# Mutating a minibinder against a RelE/ParE family toxin

The target was a bacterial RelE/ParE family toxin from a type II toxin-antitoxin system.

Target sequence: MIRKIISYKENFVSFYRKQNEKIQEKIEYAFDLVRYEKQVPKKFFKYLENTNGIYEIRVITTFKSIRILCFFDKGQLVVLTNCFIKKTQKTPKKEIKLAEKLKKEYLTEKYGGK

Starting binder: MKLKVSDEDLEKVAKKNFDALVKQYPDKFSFFSGGGDNTKLTIAFMERFLRKNPEIYKAFAKQ

All structures and binding outcomes here were predicted, not measured.

## Trial 1: Gln30, Leu40, His48, Asn51

The starting binder, our template, received glutamine in place of Ser30 in a loop and, on helix 2, leucine, histidine and asparagine in place of Lys40, Arg48 and Arg51. It had no reliable docking, so the old contacts were unknown. Modelled with the target, the variant seemed a weaker binder. It too lacked a trustworthy pose, leaving the reason open.

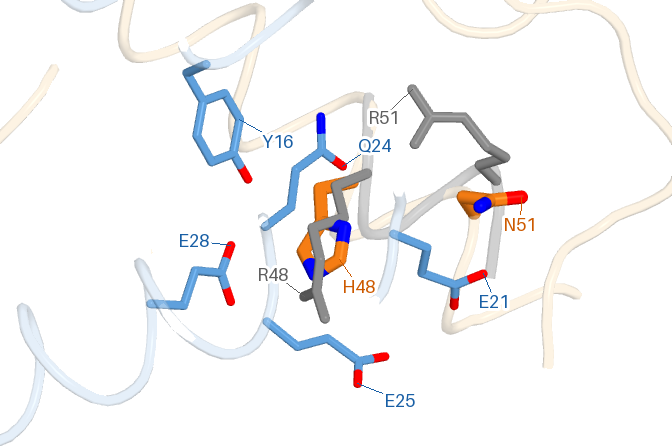
His48 and Asn51 with target Glu21, Gln24 and Glu28; old side chains are gray, new ones orange and target residues blue. The close-ups each come from a single predicted structure, whose polar contacts are dashed; the text goes by what most predictions agree on, which may be fewer bonds.

## Trial 2: Glu1, Ile21, Ser37

This trial put glutamate in place of the binder's Met1, isoleucine in place of Leu21 on helix 1 and serine in place of loop residue Asp37. The expected effect on affinity was essentially nil. Docking remained uncertain, and the template stayed.

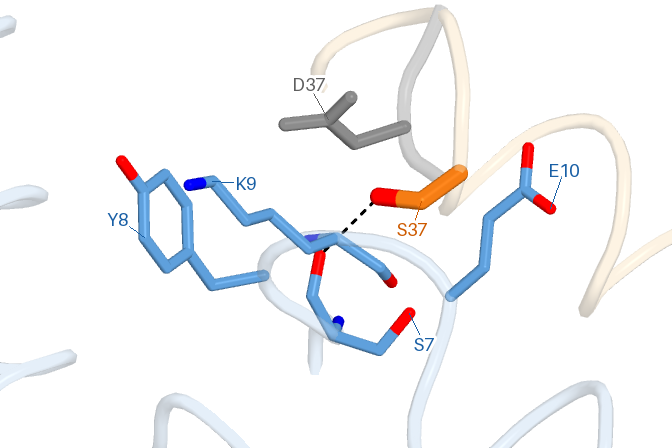
Ser37 with target Ser7 through Glu10, the old binder overlaid on the new pose.

## Trial 3: Pro37, Gln41, Glu48

Proline went in place of the binder's Asp37, with glutamine and glutamate in place of Leu41 and Arg48 on helix 2. The predicted consequence for complex formation was a loss. Stiffening the loop, removing a hydrophobic group or reversing a charge could each have contributed.

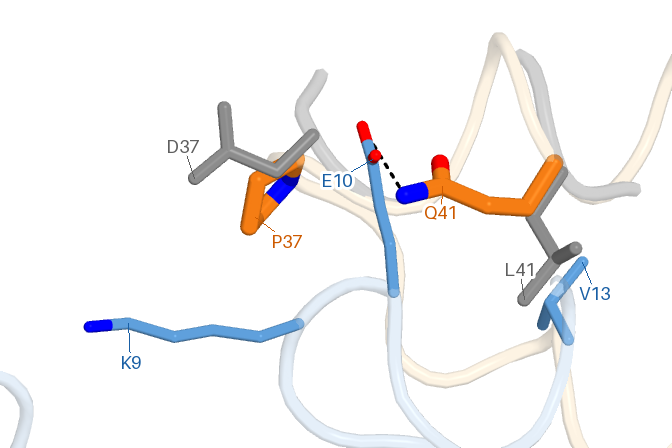
Gln41 and Pro37 with target Lys9, Glu10 and Val13, the old binder overlaid.

## Trial 4: Ile22, Arg30, Leu45

The binder took isoleucine in place of Val22 on helix 1, arginine in place of Ser30 and leucine in place of Phe45 on helix 2. Relative to the template, this reduced predicted binding. No dependable contacts explained why.

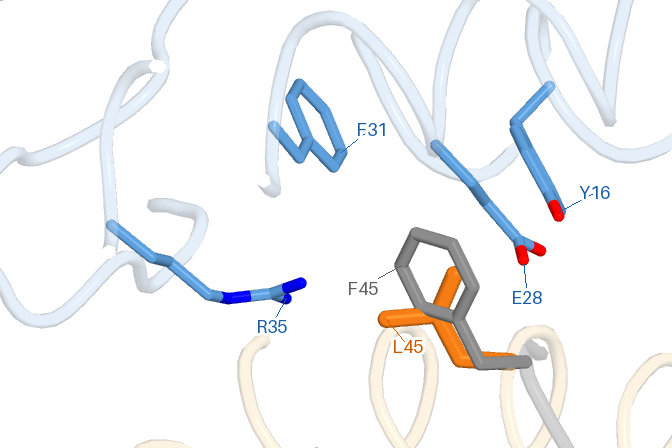
Leu45 with target Tyr16, Glu28, Phe31 and Arg35.

## Trial 5: Leu11, Met30, Asp47

Here the binder had leucine in place of Glu11 on helix 1, methionine in place of Ser30 and aspartate in place of Glu47 on helix 2. Built into the template, these mutations loosened modelled binding, with the pose still unresolved.

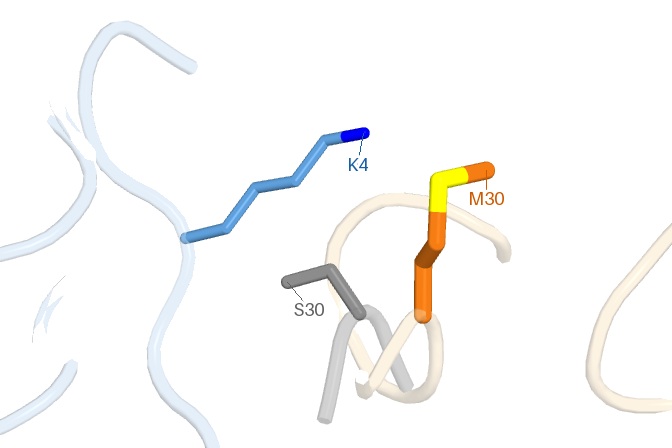
Met30 with target Lys4, the old binder overlaid.

## Trial 6: Ser32, Ala37, Tyr40, Gln48

Serine and alanine went in place of the binder's loop residues Phe32 and Asp37, and tyrosine and glutamine in place of Lys40 and Arg48. With this combination, predicted binding suffered. No single mutation could be blamed.

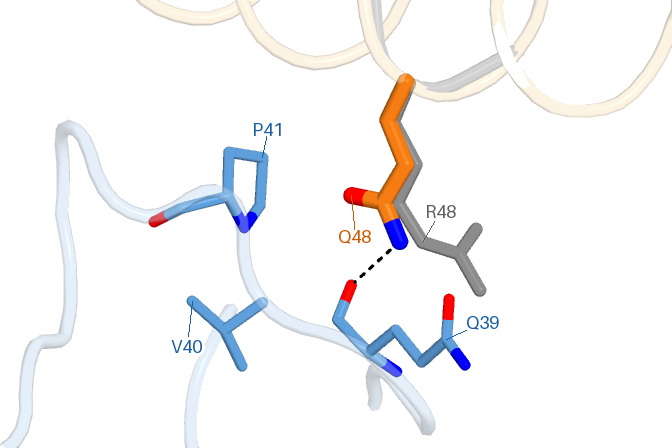
Gln48 with target Gln39, Val40 and Pro41, the old binder overlaid.

## Trial 7: Thr37, Ala40, Glu48

The binder received threonine, alanine and glutamate in place of Asp37, Lys40 and Arg48. In the modelled complex it appeared to bind more weakly. Helix 2 had become less positive, but without a credible pose that was only a possible cause.

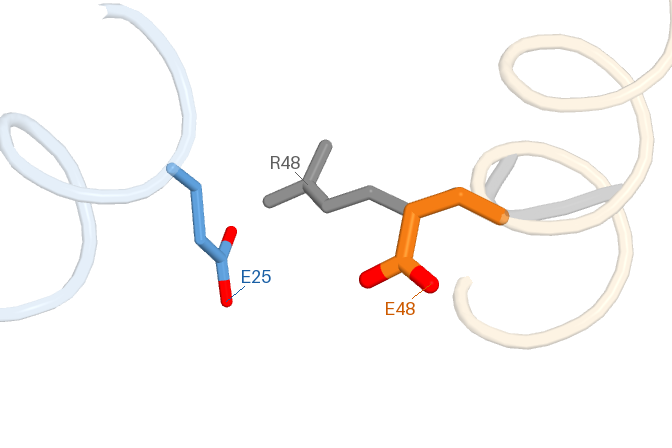
Glu48 with target Glu25, the old binder overlaid.

## Trial 8: Glu32, Trp38, Asp40, Tyr51

The binder's loop took glutamate and tryptophan in place of Phe32 and Asn38, and helix 2 took aspartate and tyrosine in place of Lys40 and Arg51. The computed effect on affinity was detrimental, again with no interpretable interface.

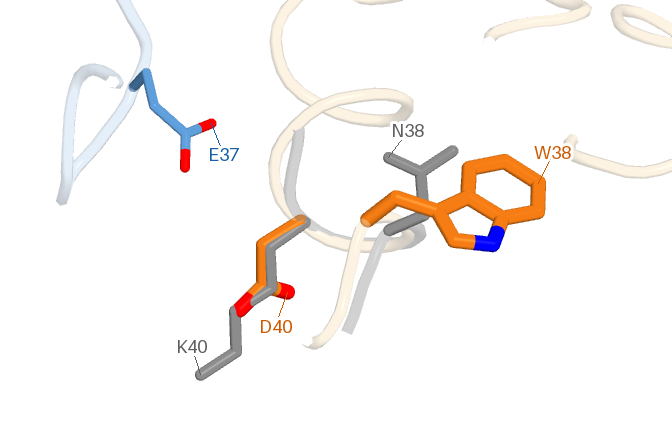
Asp40 and Trp38 with target Glu37, the old binder overlaid.

## Trial 9: Tyr41

The sole mutation was tyrosine in place of the binder's Leu41. For complex formation, the prediction was a loss. The position may have disfavored a bulkier, more polar side chain, though the docking was too uncertain to show it.

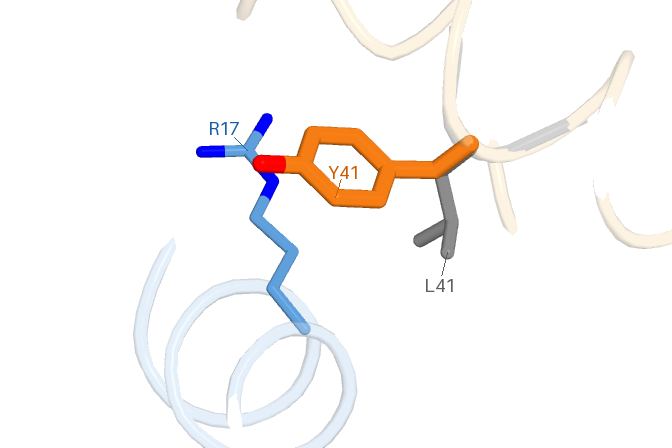
Tyr41 with target Arg17, the old binder overlaid.

## Trial 10: Gly31

Glycine went in place of the binder's Phe31, a loop residue with no assignable contacts. This greatly improved predicted binding, and the variant became the template.

The binder now docked convincingly, and Gly31 formed a main-chain hydrogen bond with the backbone of Ile5, in a target strand. Glycine has no side chain and reaches backbone angles that other residues disfavor, so it probably let the loop lie against that strand.

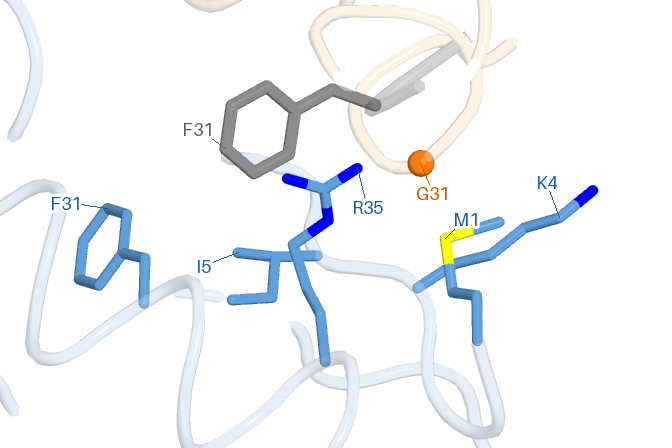
Gly31 with the target's Lys4, Ile5, Phe31 and Arg35.

## Trial 11: Arg30, Ala40, Val43

The binder took arginine, alanine and valine in place of Ser30, Lys40 and Ile43. Ser30 had grazed target Met1 and Lys4; on helix 2, Lys40 had formed a salt bridge with target Glu10, and Ile43 had brushed target Arg17. Introduced together, the mutations tightened modelled binding and were carried forward.

Arg30 made a backbone hydrogen bond to target Arg35, Ala40 rested on target Val13, and Val43 still only brushed Arg17. Binder Leu41 exchanged packing on target Ser7 for Ile5. Better loop anchoring and hydrophobic contact may have outweighed the lost salt bridge.

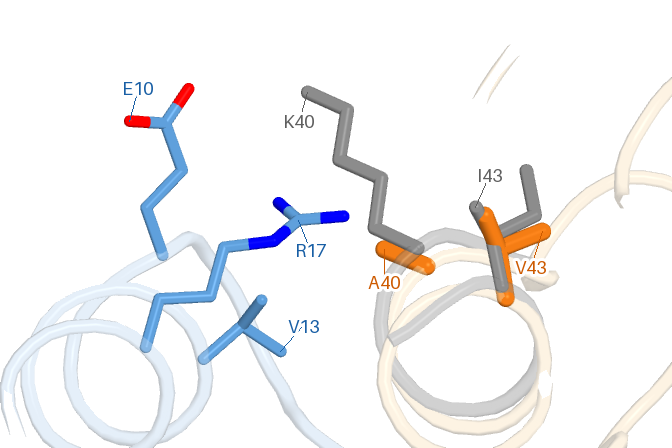
Ala40 and Val43 with target Glu10, Val13 and Arg17.

## Trial 12: Gly33, Leu45, Arg52

Glycine, leucine and arginine went in place of the binder's Ser33, Phe45 and Lys52. In the loop, Ser33 had skimmed target Ile6. On helix 2, Phe45 had lain against target Tyr16, Glu28 and Phe31, and Lys52 had formed a salt bridge with target Glu21. With these changes predicted binding improved, giving a new template.

Gly33 lightly touched target Ile5 and Ile6, Leu45 kept Tyr16 and Glu28 but lost Phe31, and Arg52 scarcely reached Glu21. Packing also thinned elsewhere, so the contacts did not explain the gain.

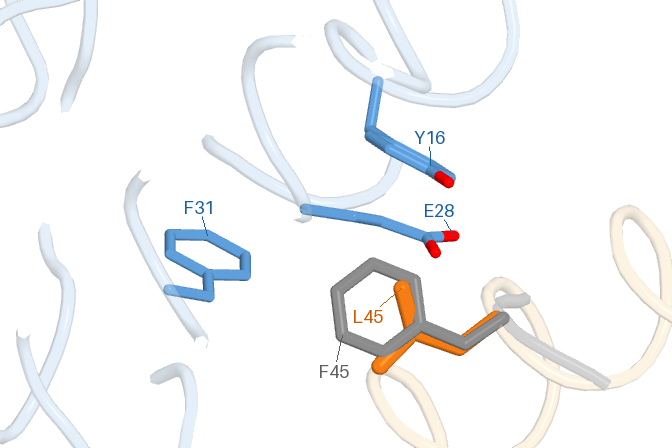
Leu45 with target Tyr16, Glu28 and Phe31.

## Trial 13: Glu27

This trial put glutamate in place of Asp27, a binder loop residue with a backbone hydrogen bond to target Arg35. As modelled, the variant seemed a far weaker binder, and it no longer docked reliably. Since the charge was unchanged, the shorter aspartate may have helped shape the loop.

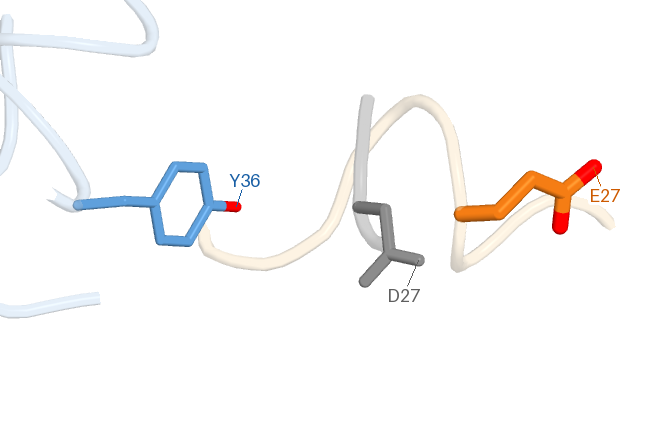
Glu27 with target Tyr36.

## Trial 14: Ser27, Met41, Ser44, Met48

The binder received serine in place of both Asp27 and Ala44, and methionine in place of both Leu41 and Arg48. Asp27 had bonded to target Arg35, Leu41 had nestled against target Ile5, Ile6 and Phe12, and Ala44 against Tyr16 and Arg17. Arg48 had lain along target Gln24 and Glu25, forming salt bridges with Glu21 and Glu28.

The expected effect on affinity was severely detrimental. The defined pose vanished, perhaps partly because neutral methionine could not complement that acidic patch.

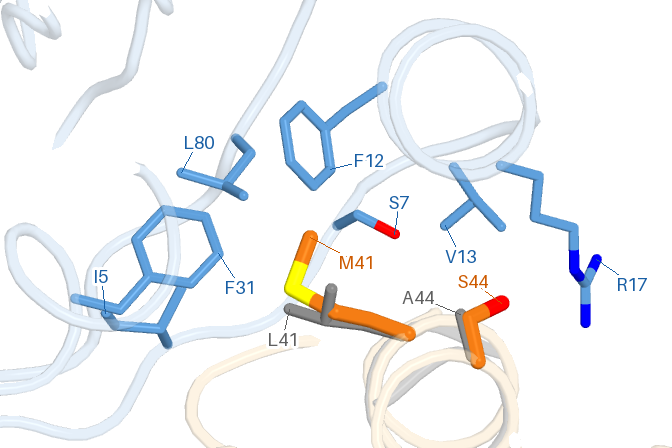
Met41 and Ser44 on the earlier pose, with target Ile5, Phe12, Val13 and Arg17.

## Trial 15: Tyr32, Ile40, Glu44, Ile48

Tyrosine went in place of the binder's Phe32, glutamate in place of Ala44, and isoleucine in place of both Ala40 and Arg48. Phe32 had pressed against target Ile5, Phe31 and Arg35, while Ala40 now only grazed target Val13. The predicted consequence for complex formation was a large loss. No reliable contacts remained; crowding at binder position 44 and the loss of Arg48's salt bridges were plausible causes.

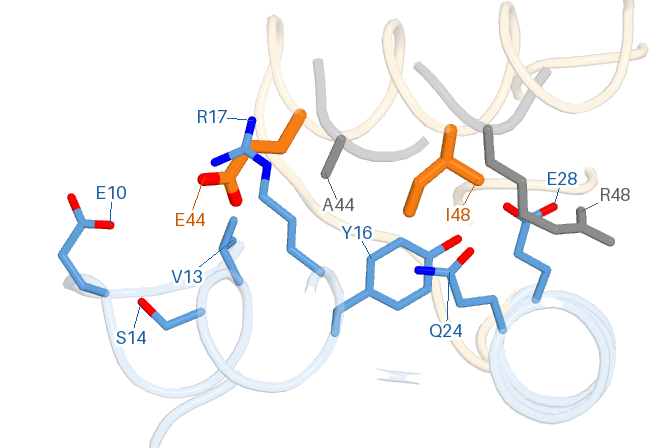
Ile48 and Glu44 on the earlier pose, with target Tyr16, Arg17, Gln24 and Glu28.

## Trial 16: Asp30, Tyr38, Ile44, His48

The binder took aspartate, tyrosine, isoleucine and histidine in place of Arg30, Asn38, Ala44 and Arg48. Arg30 had bonded to target Arg35, and Asn38 had brushed target Ile6 and Ser7. Relative to the template, this sharply reduced predicted binding, and docking became uncertain. Once more Ala44 had grown while Arg48 was removed, so their contributions could not be separated.

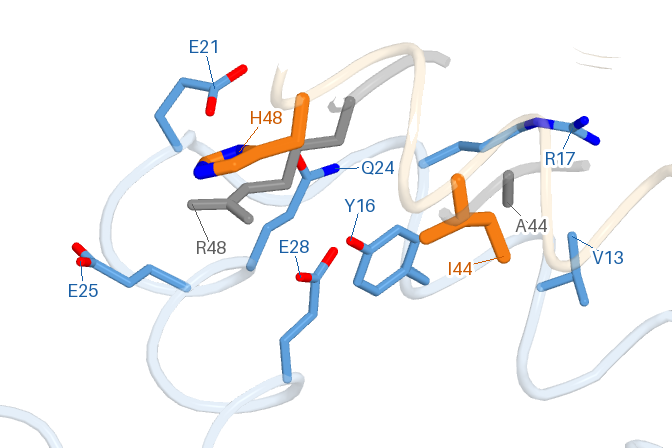
His48 and Ile44 on the earlier pose, with target Tyr16, Arg17, Glu21 and Glu28.

## Trial 17: Arg58

Arginine went in place of Lys58, on the binder's helix 3, which had made no lasting target contact. Built into the template, the mutation greatly loosened computed binding, and the pose became unreliable. The contacts offered no explanation.

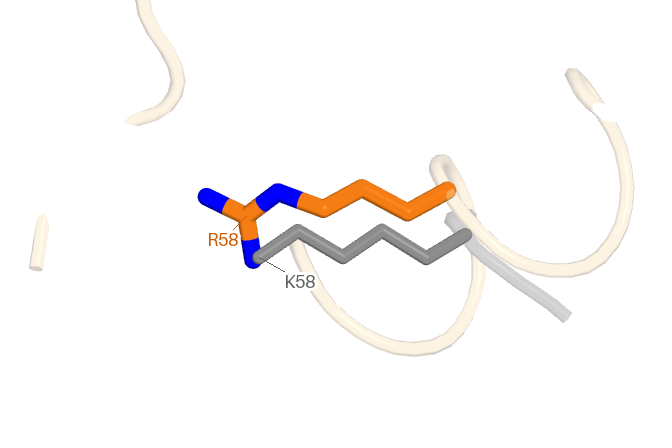
Arg58, with no target residue near enough to draw.

## Trial 18: Leu2, Arg11, Ile40, Arg58

The binder received leucine in place of Lys2, isoleucine in place of Ala40, and arginine in place of both Glu11 and Lys58. Neither lysine had touched the target steadily; Glu11 had formed a salt bridge with target Arg17, and Ala40 had grazed Val13. With this set, predicted binding improved, and the mutations were kept.

Leu2 lay against target Glu21, and Ile40 against target Lys9 and Val13. Binder Ala44 gained target Val13 and lost Tyr16. The added packing may have offset placing Arg11 near the like charge of target Arg17. Arg58, so costly alone, was tolerated here, suggesting that its effect depended on context.

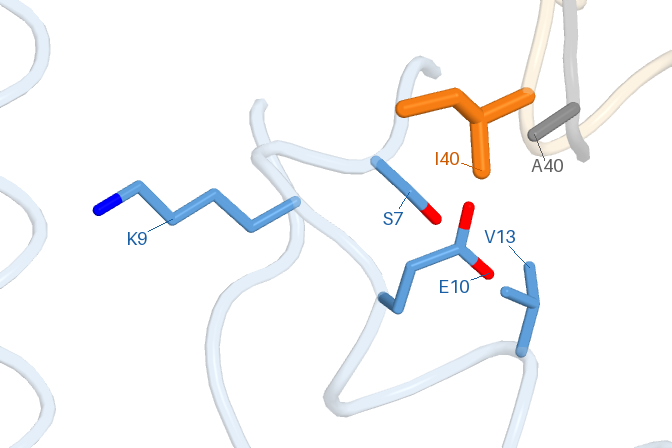
Ile40 with target Ser7, Lys9, Glu10 and Val13.

## The resulting design

The trial 18 variant was the best overall, with a confidently modelled interface and far better predicted binding than the start.

Final sequence: MLLKVSDEDLRKVAKKNFDALVKQYPDKFRGFGGGGDNTILTVALMERFLRRNPEIYRAFAKQ

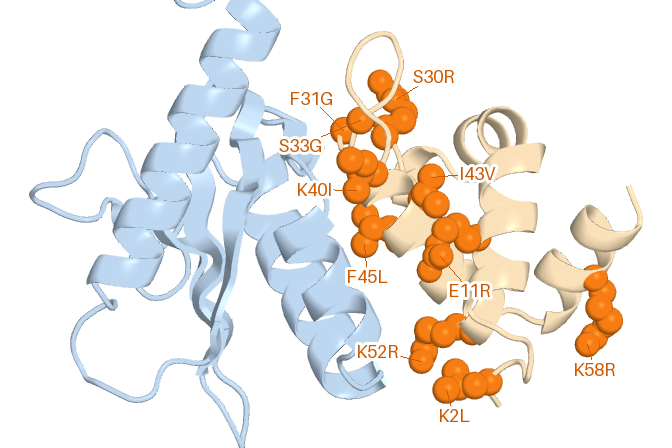
The whole final complex, target pale blue and binder pale orange, with side chains differing from the start as orange spheres.

## What this target wants

The predictions favored a binder loop able to meet the target's Ile5 strand backbone to backbone. Glycine at binder position 31 was the only mutation to give a gain in isolation. Beside it, aromatic Phe32 covered target Ile5, Phe31 and Arg35, while binder Arg30 and Asn38 added hydrogen bonds.

On helix 2, the models favored aliphatic side chains at 40, 41 and 45 and a small alanine at 44, facing the target surface around Ile5, Phe12, Val13 and Tyr16. Complementary charges completed the interface: binder Glu47 paired with target Arg17, and binder Arg48, Arg51 and Arg52 with target Glu21, with Arg48 also reaching Glu28.

The predictions argued against phenylalanine at binder position 31, glutamate at 27 and tyrosine at 41. Every variant that replaced Phe32 or Arg48, or enlarged Ala44, also fared worse, although those mutations were never tested alone.